# Tuning an antibody against a Snodgrassella Imm35 protein

The target is an immunity protein 35 (Imm35) domain-containing protein from Snodgrassella, possibly a single domain of it.

Target sequence: MIKFTEALKLARNHISKMNISCEIVHIERFSEGWYFCYQSRNYLDTGNFSDILAGNAPIIVDKDTGVVINTVSAYPIE

Starting antibody Fv: VH: EVQLVESGGVLVKPGGSLKLSCAASGFTFSKYEMSWVRQTPEKRLEWVATIEEDGSEKYYTDDVKGRFTVSRDNARNNLFLQMSHLRSEDTGIYYCSRIEEFDTIGFWGRGTTLTVSS VL: DIQMTQSPTSLSVSVGETVTITCRISENIQFNIAWYQQKEGKSPQLLVYAADKLADGVPSRFSGSGSGTQYSLKINSLQSEDFGNYYCQHSDDDSTTFGGGTKVEIK

Here is the predicted structure of the unmutated complex.
Amino acid sequence: MIKFTEALKLARNHISKMNISCEIVHIERFSEGWYFCYQSRNYLDTGNFSDILAGNAPIIVDKDTGVVINTVSAYPIE
Amino acid sequence: EVQLVESGGVLVKPGGSLKLSCAASGFTFSKYEMSWVRQTPEKRLEWVATIEEDGSEKYYTDDVKGRFTVSRDNARNNLFLQMSHLRSEDTGIYYCSRIEEFDTIGFWGRGTTLTVSS
Amino acid sequence: DIQMTQSPTSLSVSVGETVTITCRISENIQFNIAWYQQKEGKSPQLLVYAADKLADGVPSRFSGSGSGTQYSLKINSLQSEDFGNYYCQHSDDDSTTFGGGTKVEIK
């Protein structure tokens, strides 16, 4: 199994490729690995609601393979 | 119930050699990374070595590289630390440790005391 | 190499007081930190992992917080069984580092 620090680096690398600057804000362990929730840095720094990411899928890192999965479930915030 | 029981700590002269053992029970030993952590007389915690589940990768703090070797026997649920060229700064309580899913130590043994003194 | 500075080195406090222990790290470690408690004559025990998650069986008066390069362990309404040593810990790919420790003792 890969280490948590390795999974965290893989998730950060994936986030670094996004068009919007993001930070990890929440991390959970599940049976297949870890998932990493992230939010735009602009929203975190300013609180400006127009910068909030909504419906963004967490980044999943598989504990055995290190494969990174990010599936988007985009839903409007009402 | 997870149990980790260390043994082998004794008084040793500088330059000496010693092998520590840890008997593990209550979990599937081969599924977990294992670690040695020592506590100095000043109560500082110092990581010593980590070994991956299958023994394929081993990691050491710089201070012990070339002197210590961590190993495991997954058939017998044992973790080992072979030490050579012991120094007074190696004195301490040596804990067998199980690594959890966030690179944290969820279980610590009771410790075995090594004293390196003339 | 990662540098970790744990403060304070010691605290003298009374039961019922609130305690905060801080760990500063030379790099942004993005929540990859744990906290341990060691009571006199005992082995350390995990209190908090991933910066803010309580280990099983740990009382809710313990909490972890922080981000980036600074993280804290808080003990609300300290109990008599909470006296002892506390350590922060970070792991990288090939190394593990502990803070220098904080002794929490009765005033």

Heavy-chain residues carry the prefix H:, light-chain residues L:, and target residues none. Numbering is sequential along each chain. All structures and binding outcomes here are computed, not measured.

The site joins a helix (F4, T5, E6, L8, K9, R12), strand residues (E23 through R29, and W34) and the N-terminal M1 and K3. Initially, the heavy chain meets K3, F4, T5, R29 and W34, while the light chain covers much of the helix and the stretch from I24 to E28. Each design mutates the template, the best sequence so far, and is compared with it.

## Design 1

H:E101V, L:N28Q and L:D92L make the antibody bind far worse in the prediction. No reliable complex emerges. In the template, H:E101 of CDR-H3 forms a salt bridge with R29, L:D92 of CDR-L3 forms one with K9, and L:N28 of CDR-L1 grazes R12. Valine and leucine cannot pair with these charges, a plausible cost, although no mutation is isolated.

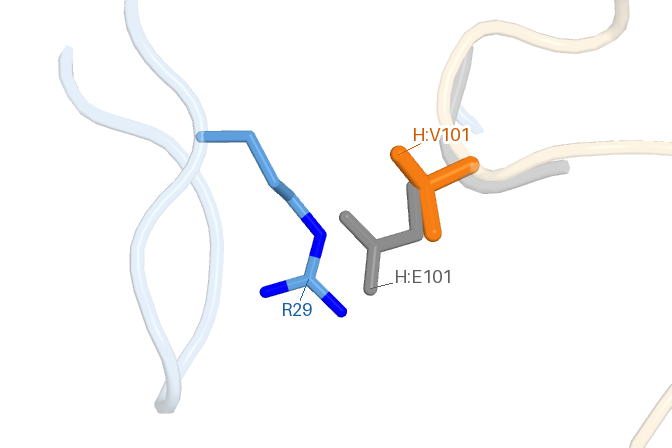
H:E101V beside R29, with the old side chain gray, the new one orange and target residues blue. The close-ups each come from a single predicted structure, whose polar contacts are dashed; some don't hold up in repeat predictions, and the text doesn't count them.

## Design 2

Between the template and the variant with H:E33Y, H:D103Q, L:Q30D and L:D92Q, the better predicted binder is the template. H:Y33 in CDR-H1 rests against K3 but loses the salt bridge. H:Q103 touches T5 without the aspartate's hydrogen bonds to the F4 and T5 backbone. L:Q92 lets go of K9, while L:D30 stays against L8 and R12. New light-chain contacts with H26 and E28 apparently do not compensate.

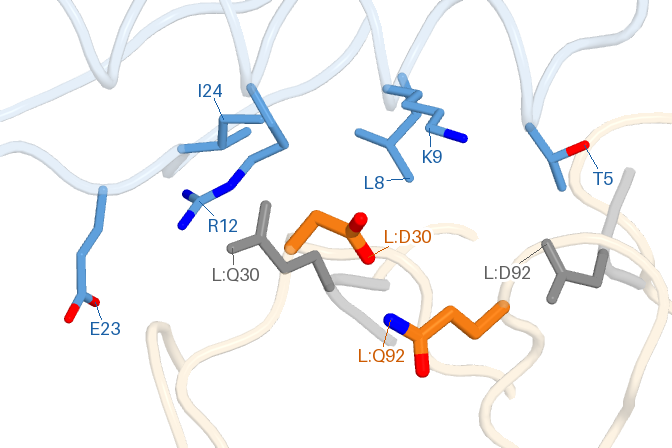
L:Q30D and L:D92Q with T5, L8, K9, R12, E23 and I24.

## Design 3

The combination of L:F31L, L:D52N and L:D93I is predicted to stabilize binding. L:L31 keeps the phenylalanine's contacts with I24, V25 and I27, and position L:52 makes no lasting contact either way. L:I93 gives up a salt bridge with K9 but lies across T5, E6 and K9. Elsewhere, L:N28 gains a hydrogen bond to E23 and L:N32 reaches L8. Broader packing may outweigh the lost charge pair, though the credit cannot be divided. This design becomes the template.

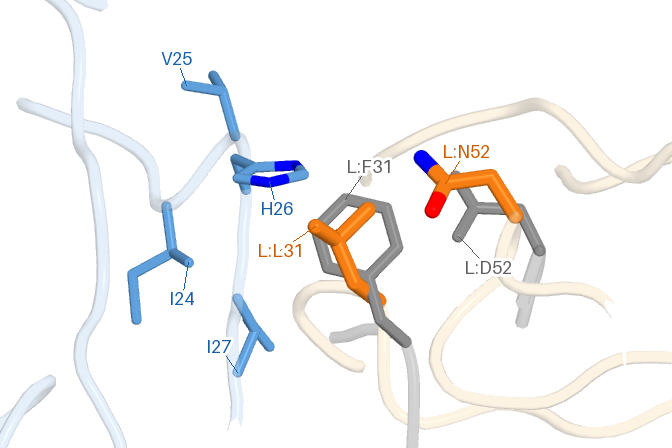
L:F31L and L:D52N with I24, V25, H26 and I27.

## Design 4

With H:F102L, H:D103L, L:K53N and L:D92N, predicted recognition is far poorer than in the template. The complex cannot be modelled with confidence. The template's H:F102 nestles against F4, R29 and W34, H:D103 binds the helix backbone, and L:K53 of CDR-L2 engages E28 and the I27 backbone. L:D92 now only skims T5 and K9. Losing an aromatic ring and two polar anchors together probably removes too much.

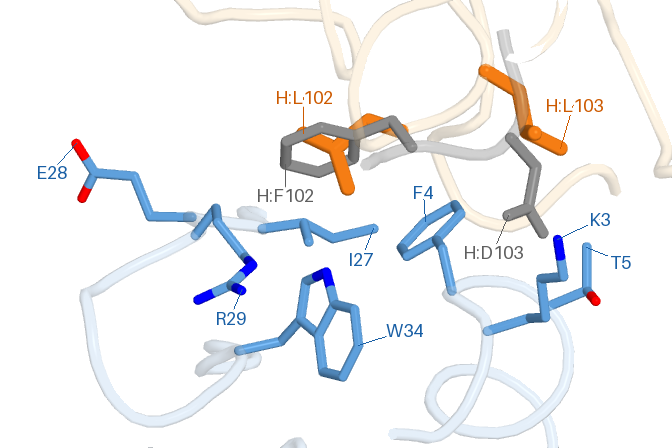
H:F102L and H:D103L with K3, F4, T5, I27, E28, R29 and W34.

## Design 5

H:Y59P, L:N28D, L:K53D and L:D92L diminish predicted affinity. L:D28 puts a negative charge near E23, and L:D53 puts another near E28, so repulsion likely replaces two favorable interactions. H:P59 loses a marginal contact with K3, and L:L92 only brushes T5. H:D103 also releases F4 and L:I93 releases K9, although L:N52 gains hydrogen bonds to V25 and H26.

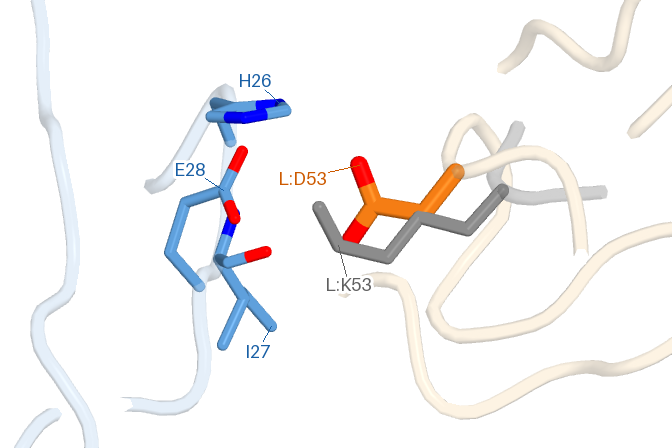
L:K53D with H26, I27 and E28.

## Design 6

The L:N28V variant is predicted to engage the target much less strongly than the template. It yields no dependable binding geometry. Valine cannot donate the asparagine's hydrogen bond to E23, but that bond is absent from the starting design too, so the contacts do not explain so large a loss. A β-branched side chain might disturb the shape of CDR-L1.

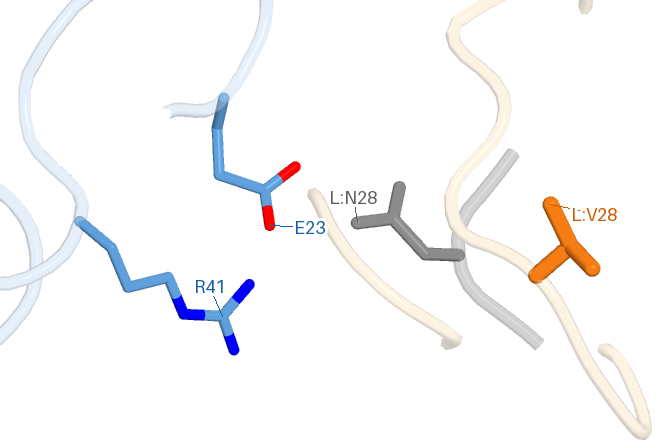
L:N28V with E23 and R41.

## Design 7

H:Y59R, L:S91Q and L:D92Q make little difference to predicted binding. H:R59 in CDR-H2 brings a positive charge near K3, with no evident net penalty. Both glutamines graze T5, much as their predecessors do. These peripheral positions seem to allow some variation, and the template is kept.

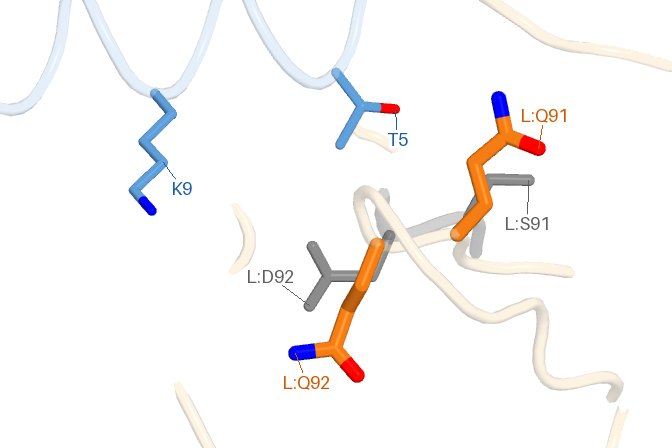
L:D92Q and L:S91Q with T5 and K9.

## Design 8

Between the template and the L:L31W variant, neither is clearly the better predicted binder. Tryptophan keeps the contacts with I24, V25 and I27 and adds L8, while L:N28 loses its hydrogen bond to E23. The patch appears to accept a large ring without a net reward, and the bond to E23 looks dispensable here. Leucine stays.

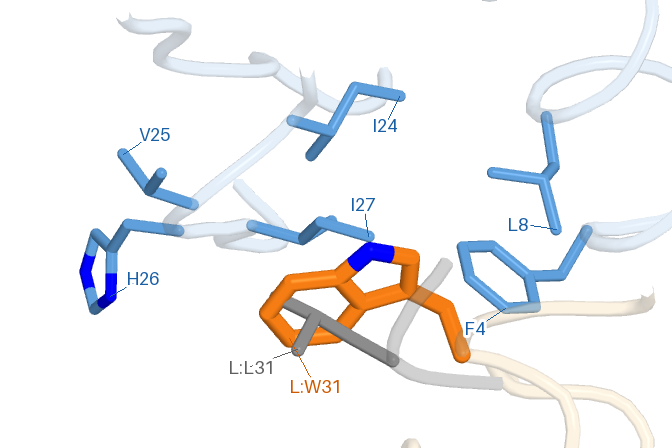
L:L31W with F4, L8, I24, V25, H26 and I27.

## Design 9

The combination of H:D103E, L:K53R and L:I93L is about neutral for predicted binding. L:R53 preserves the salt bridge with E28 and the hydrogen bond to I27. H:E103 lies against F4 and T5 without bonding to their backbone, L:L93 touches only T5, and L:N52 gains a hydrogen bond to the V25 backbone. Conserving charge and hydrophobicity may be why these changes are tolerated. None is carried forward.

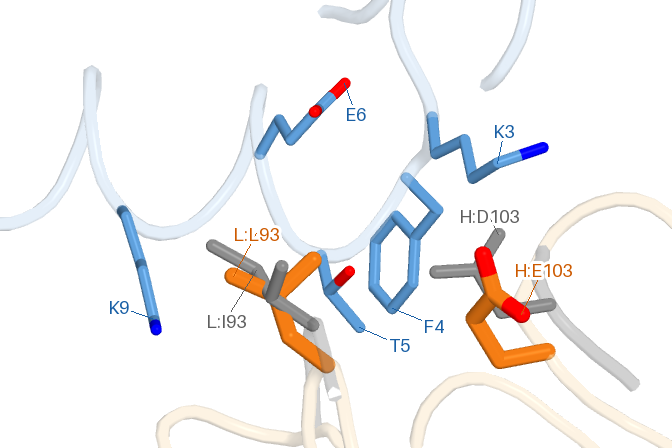
H:D103E and L:I93L with K3, F4, T5, E6 and K9.

## Design 10

With H:E52D, H:Y59D and H:E101R, predicted recognition is poorer than in the template. Neither new aspartate holds a contact with the target. H:R101 still lies against R29, but an arginine pair replaces the salt bridge. This charge reversal is the likeliest cause, and a new backbone hydrogen bond from L:I93 to K3 does not rescue the design.

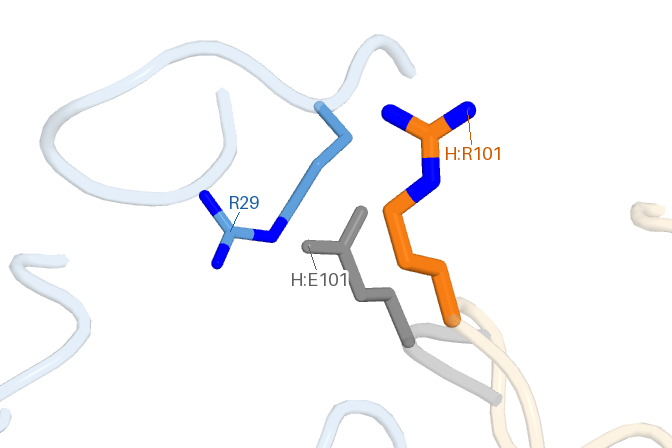
H:E101R beside R29.

## Design 11

L:N28F, L:L31F, L:N32Y and L:S91N sharply diminish predicted affinity. No trustworthy complex is obtained. L:F31 is the starting residue, so it seems an unlikely sole cause. L:F28 cannot hydrogen-bond to E23, L:Y32 adds bulk where asparagine fits against F4 and L8, and L:N91 enlarges a residue skirting T5. Three aromatic rings may overcrowd CDR-L1.

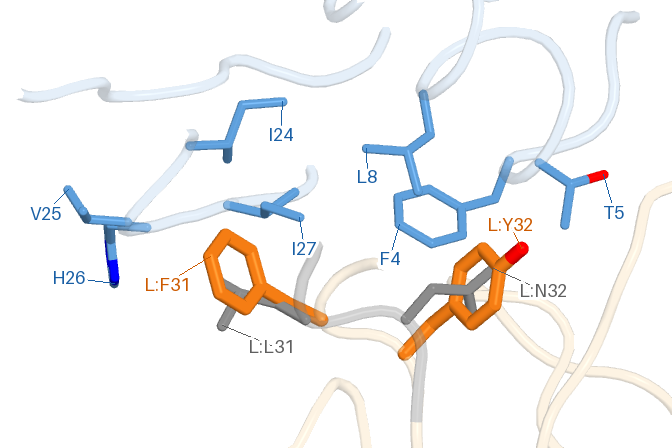
L:L31F and L:N32Y with F4, T5, L8, I24, V25, H26 and I27.

## Design 12

The variant with H:E33P, H:E52D, H:E101G and H:D103N is predicted to engage the target far less strongly than the template. Its placement is uncertain. Although H:E52 has no lasting contact, the other mutations remove the acids that meet K3, R29 and the start of the helix. Proline and glycine may also alter the loops, so charge and shape cannot be separated.

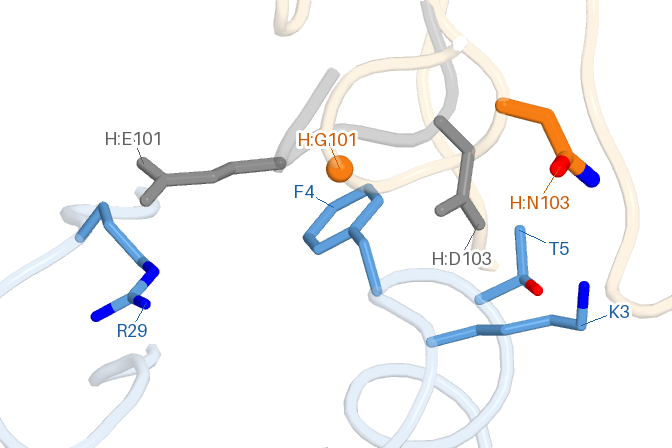
H:D103N and H:E101G laid onto the template's pose, with K3, F4, T5 and R29.

## Design 13

L:D92K makes the antibody bind worse in the prediction. The aspartate skims T5 and K9, whereas lysine skims only T5. L:I93 gains a backbone hydrogen bond to K3 but loses K9, and H:D103 loses its hold on F4. Since neutral glutamine is tolerated in design 7, the trouble is probably a positive charge near K9 more than the missing acid.

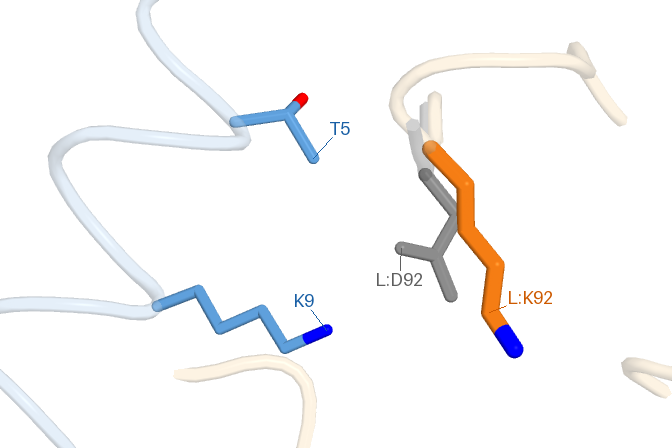
L:D92K with T5 and K9.

## Design 14

Between the template and the L:Q30D variant, the better predicted binder is the variant. Glutamine simply lies against L8 and R12. Aspartate keeps L8, reaches I24 and forms a salt bridge with R12, which apparently outweighs its closeness to E23. L:I93 also gains a backbone hydrogen bond to K3. In design 2 the same mutation forms no salt bridge and has three companions, showing how a group can hide a useful change. This design becomes the template.

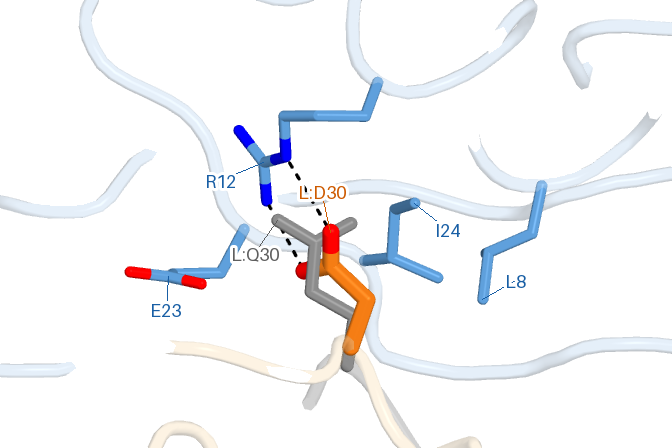
L:Q30D with L8, R12, E23 and I24.

## Design 15

The combination of H:D103K, L:I29L, L:L31W and L:I93Y is predicted to destabilize binding severely. No credible arrangement is found. L:L31W alone is neutral on an earlier template, and L:I29 only grazes L8. Suspicion therefore falls on H:K103, which cannot accept the aspartate's hydrogen bonds from F4 and T5, and on L:Y93, which may be too bulky against T5, E6 and K9.

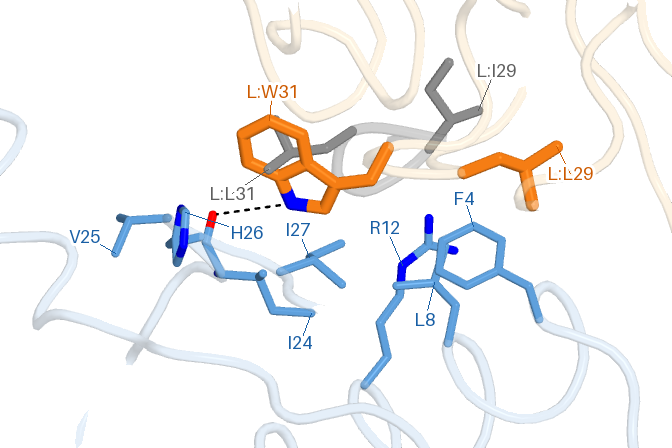
L:L31W and L:I29L with F4, L8, R12, I24, V25, H26 and I27.

## Design 16

With L:D30R, predicted recognition is far poorer than in the template. The model settles on no convincing complex. Arginine removes the salt bridge and would put a long, positive side chain beside R12. The order at this position, aspartate over glutamine over arginine, suggests that R12 sets the charge preference despite nearby E23.

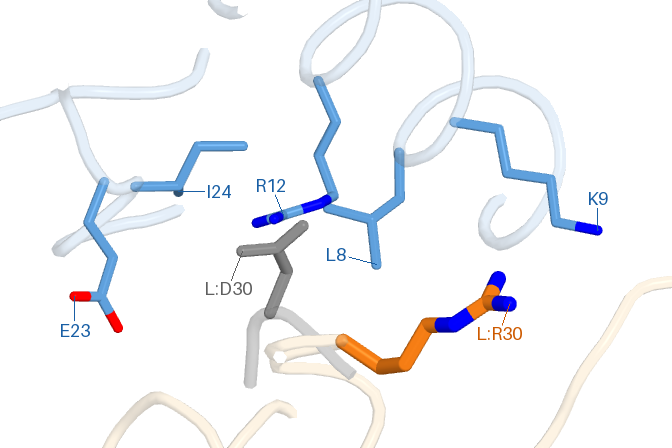
L:D30R with L8, K9, R12, E23 and I24.

## Design 17

H:E100N, H:E101D, L:I33L and L:A55E improve predicted affinity over the template. Only position H:101 holds a contact with the target. The shorter aspartate keeps the packing and salt bridge with R29 and adds a backbone hydrogen bond to W34, also seen in the starting design. Meanwhile, backbone bonds from L:S91 to T5 and L:I93 to K3 disappear. CDR-H3 may sit better, but indirect effects of the other mutations cannot be excluded. All four are kept.

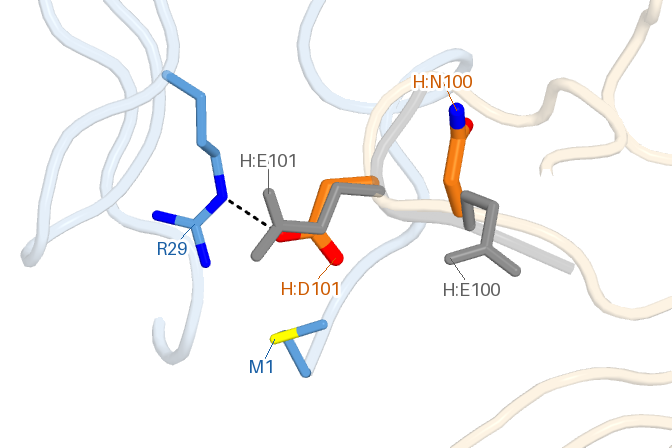
H:E101D and H:E100N with M1 and R29.

## What the target wants

Design 17 is the best overall, combining the mutations of designs 3, 14 and 17. It is predicted to bind far better than the starting antibody, with moderate confidence in the modelled interface.

Final antibody Fv: VH: EVQLVESGGVLVKPGGSLKLSCAASGFTFSKYEMSWVRQTPEKRLEWVATIEEDGSEKYYTDDVKGRFTVSRDNARNNLFLQMSHLRSEDTGIYYCSRINDFDTIGFWGRGTTLTVSS VL: DIQMTQSPTSLSVSVGETVTITCRISENIDLNLAWYQQKEGKSPQLLVYAANKLEDGVPSRFSGSGSGTQYSLKINSLQSEDFGNYYCQHSDIDSTTFGGGTKVEIK

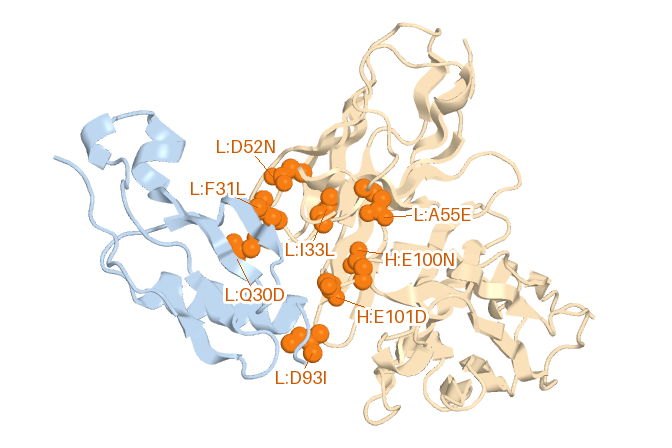
The final complex, with the target pale blue, the antibody pale orange and side chains that differ from the start as orange spheres.

The predictions favor a hydrophobic center ringed by complementary charges. At the center, aromatic H:F102 meets F4, R29 and W34, leucine or a larger hydrophobe at L:31 covers I24, V25 and I27, compact L:N32 fits against F4, T5 and L8, and aliphatic L:I93 lies along the helix.

Around it, they favor acids at H:33 for K3, H:101 for R29 and L:30 for R12, and an acid at H:103, where aspartate bonds to the F4 and T5 backbone. L:53 suits lysine or arginine opposite E28. L:D92 pairs with K9 in the final model, although glutamine can be tolerated. Of these preferences, only those at L:30, L:31 and L:92 are tested by single mutations.

The predictions argue against positive charges at L:30 and L:92 and against valine at L:28. From grouped mutations, they also caution against removing the CDR-H3 acids, placing acids opposite E23 at L:28 or E28 at L:53, and crowding CDR-L1 with several aromatic rings.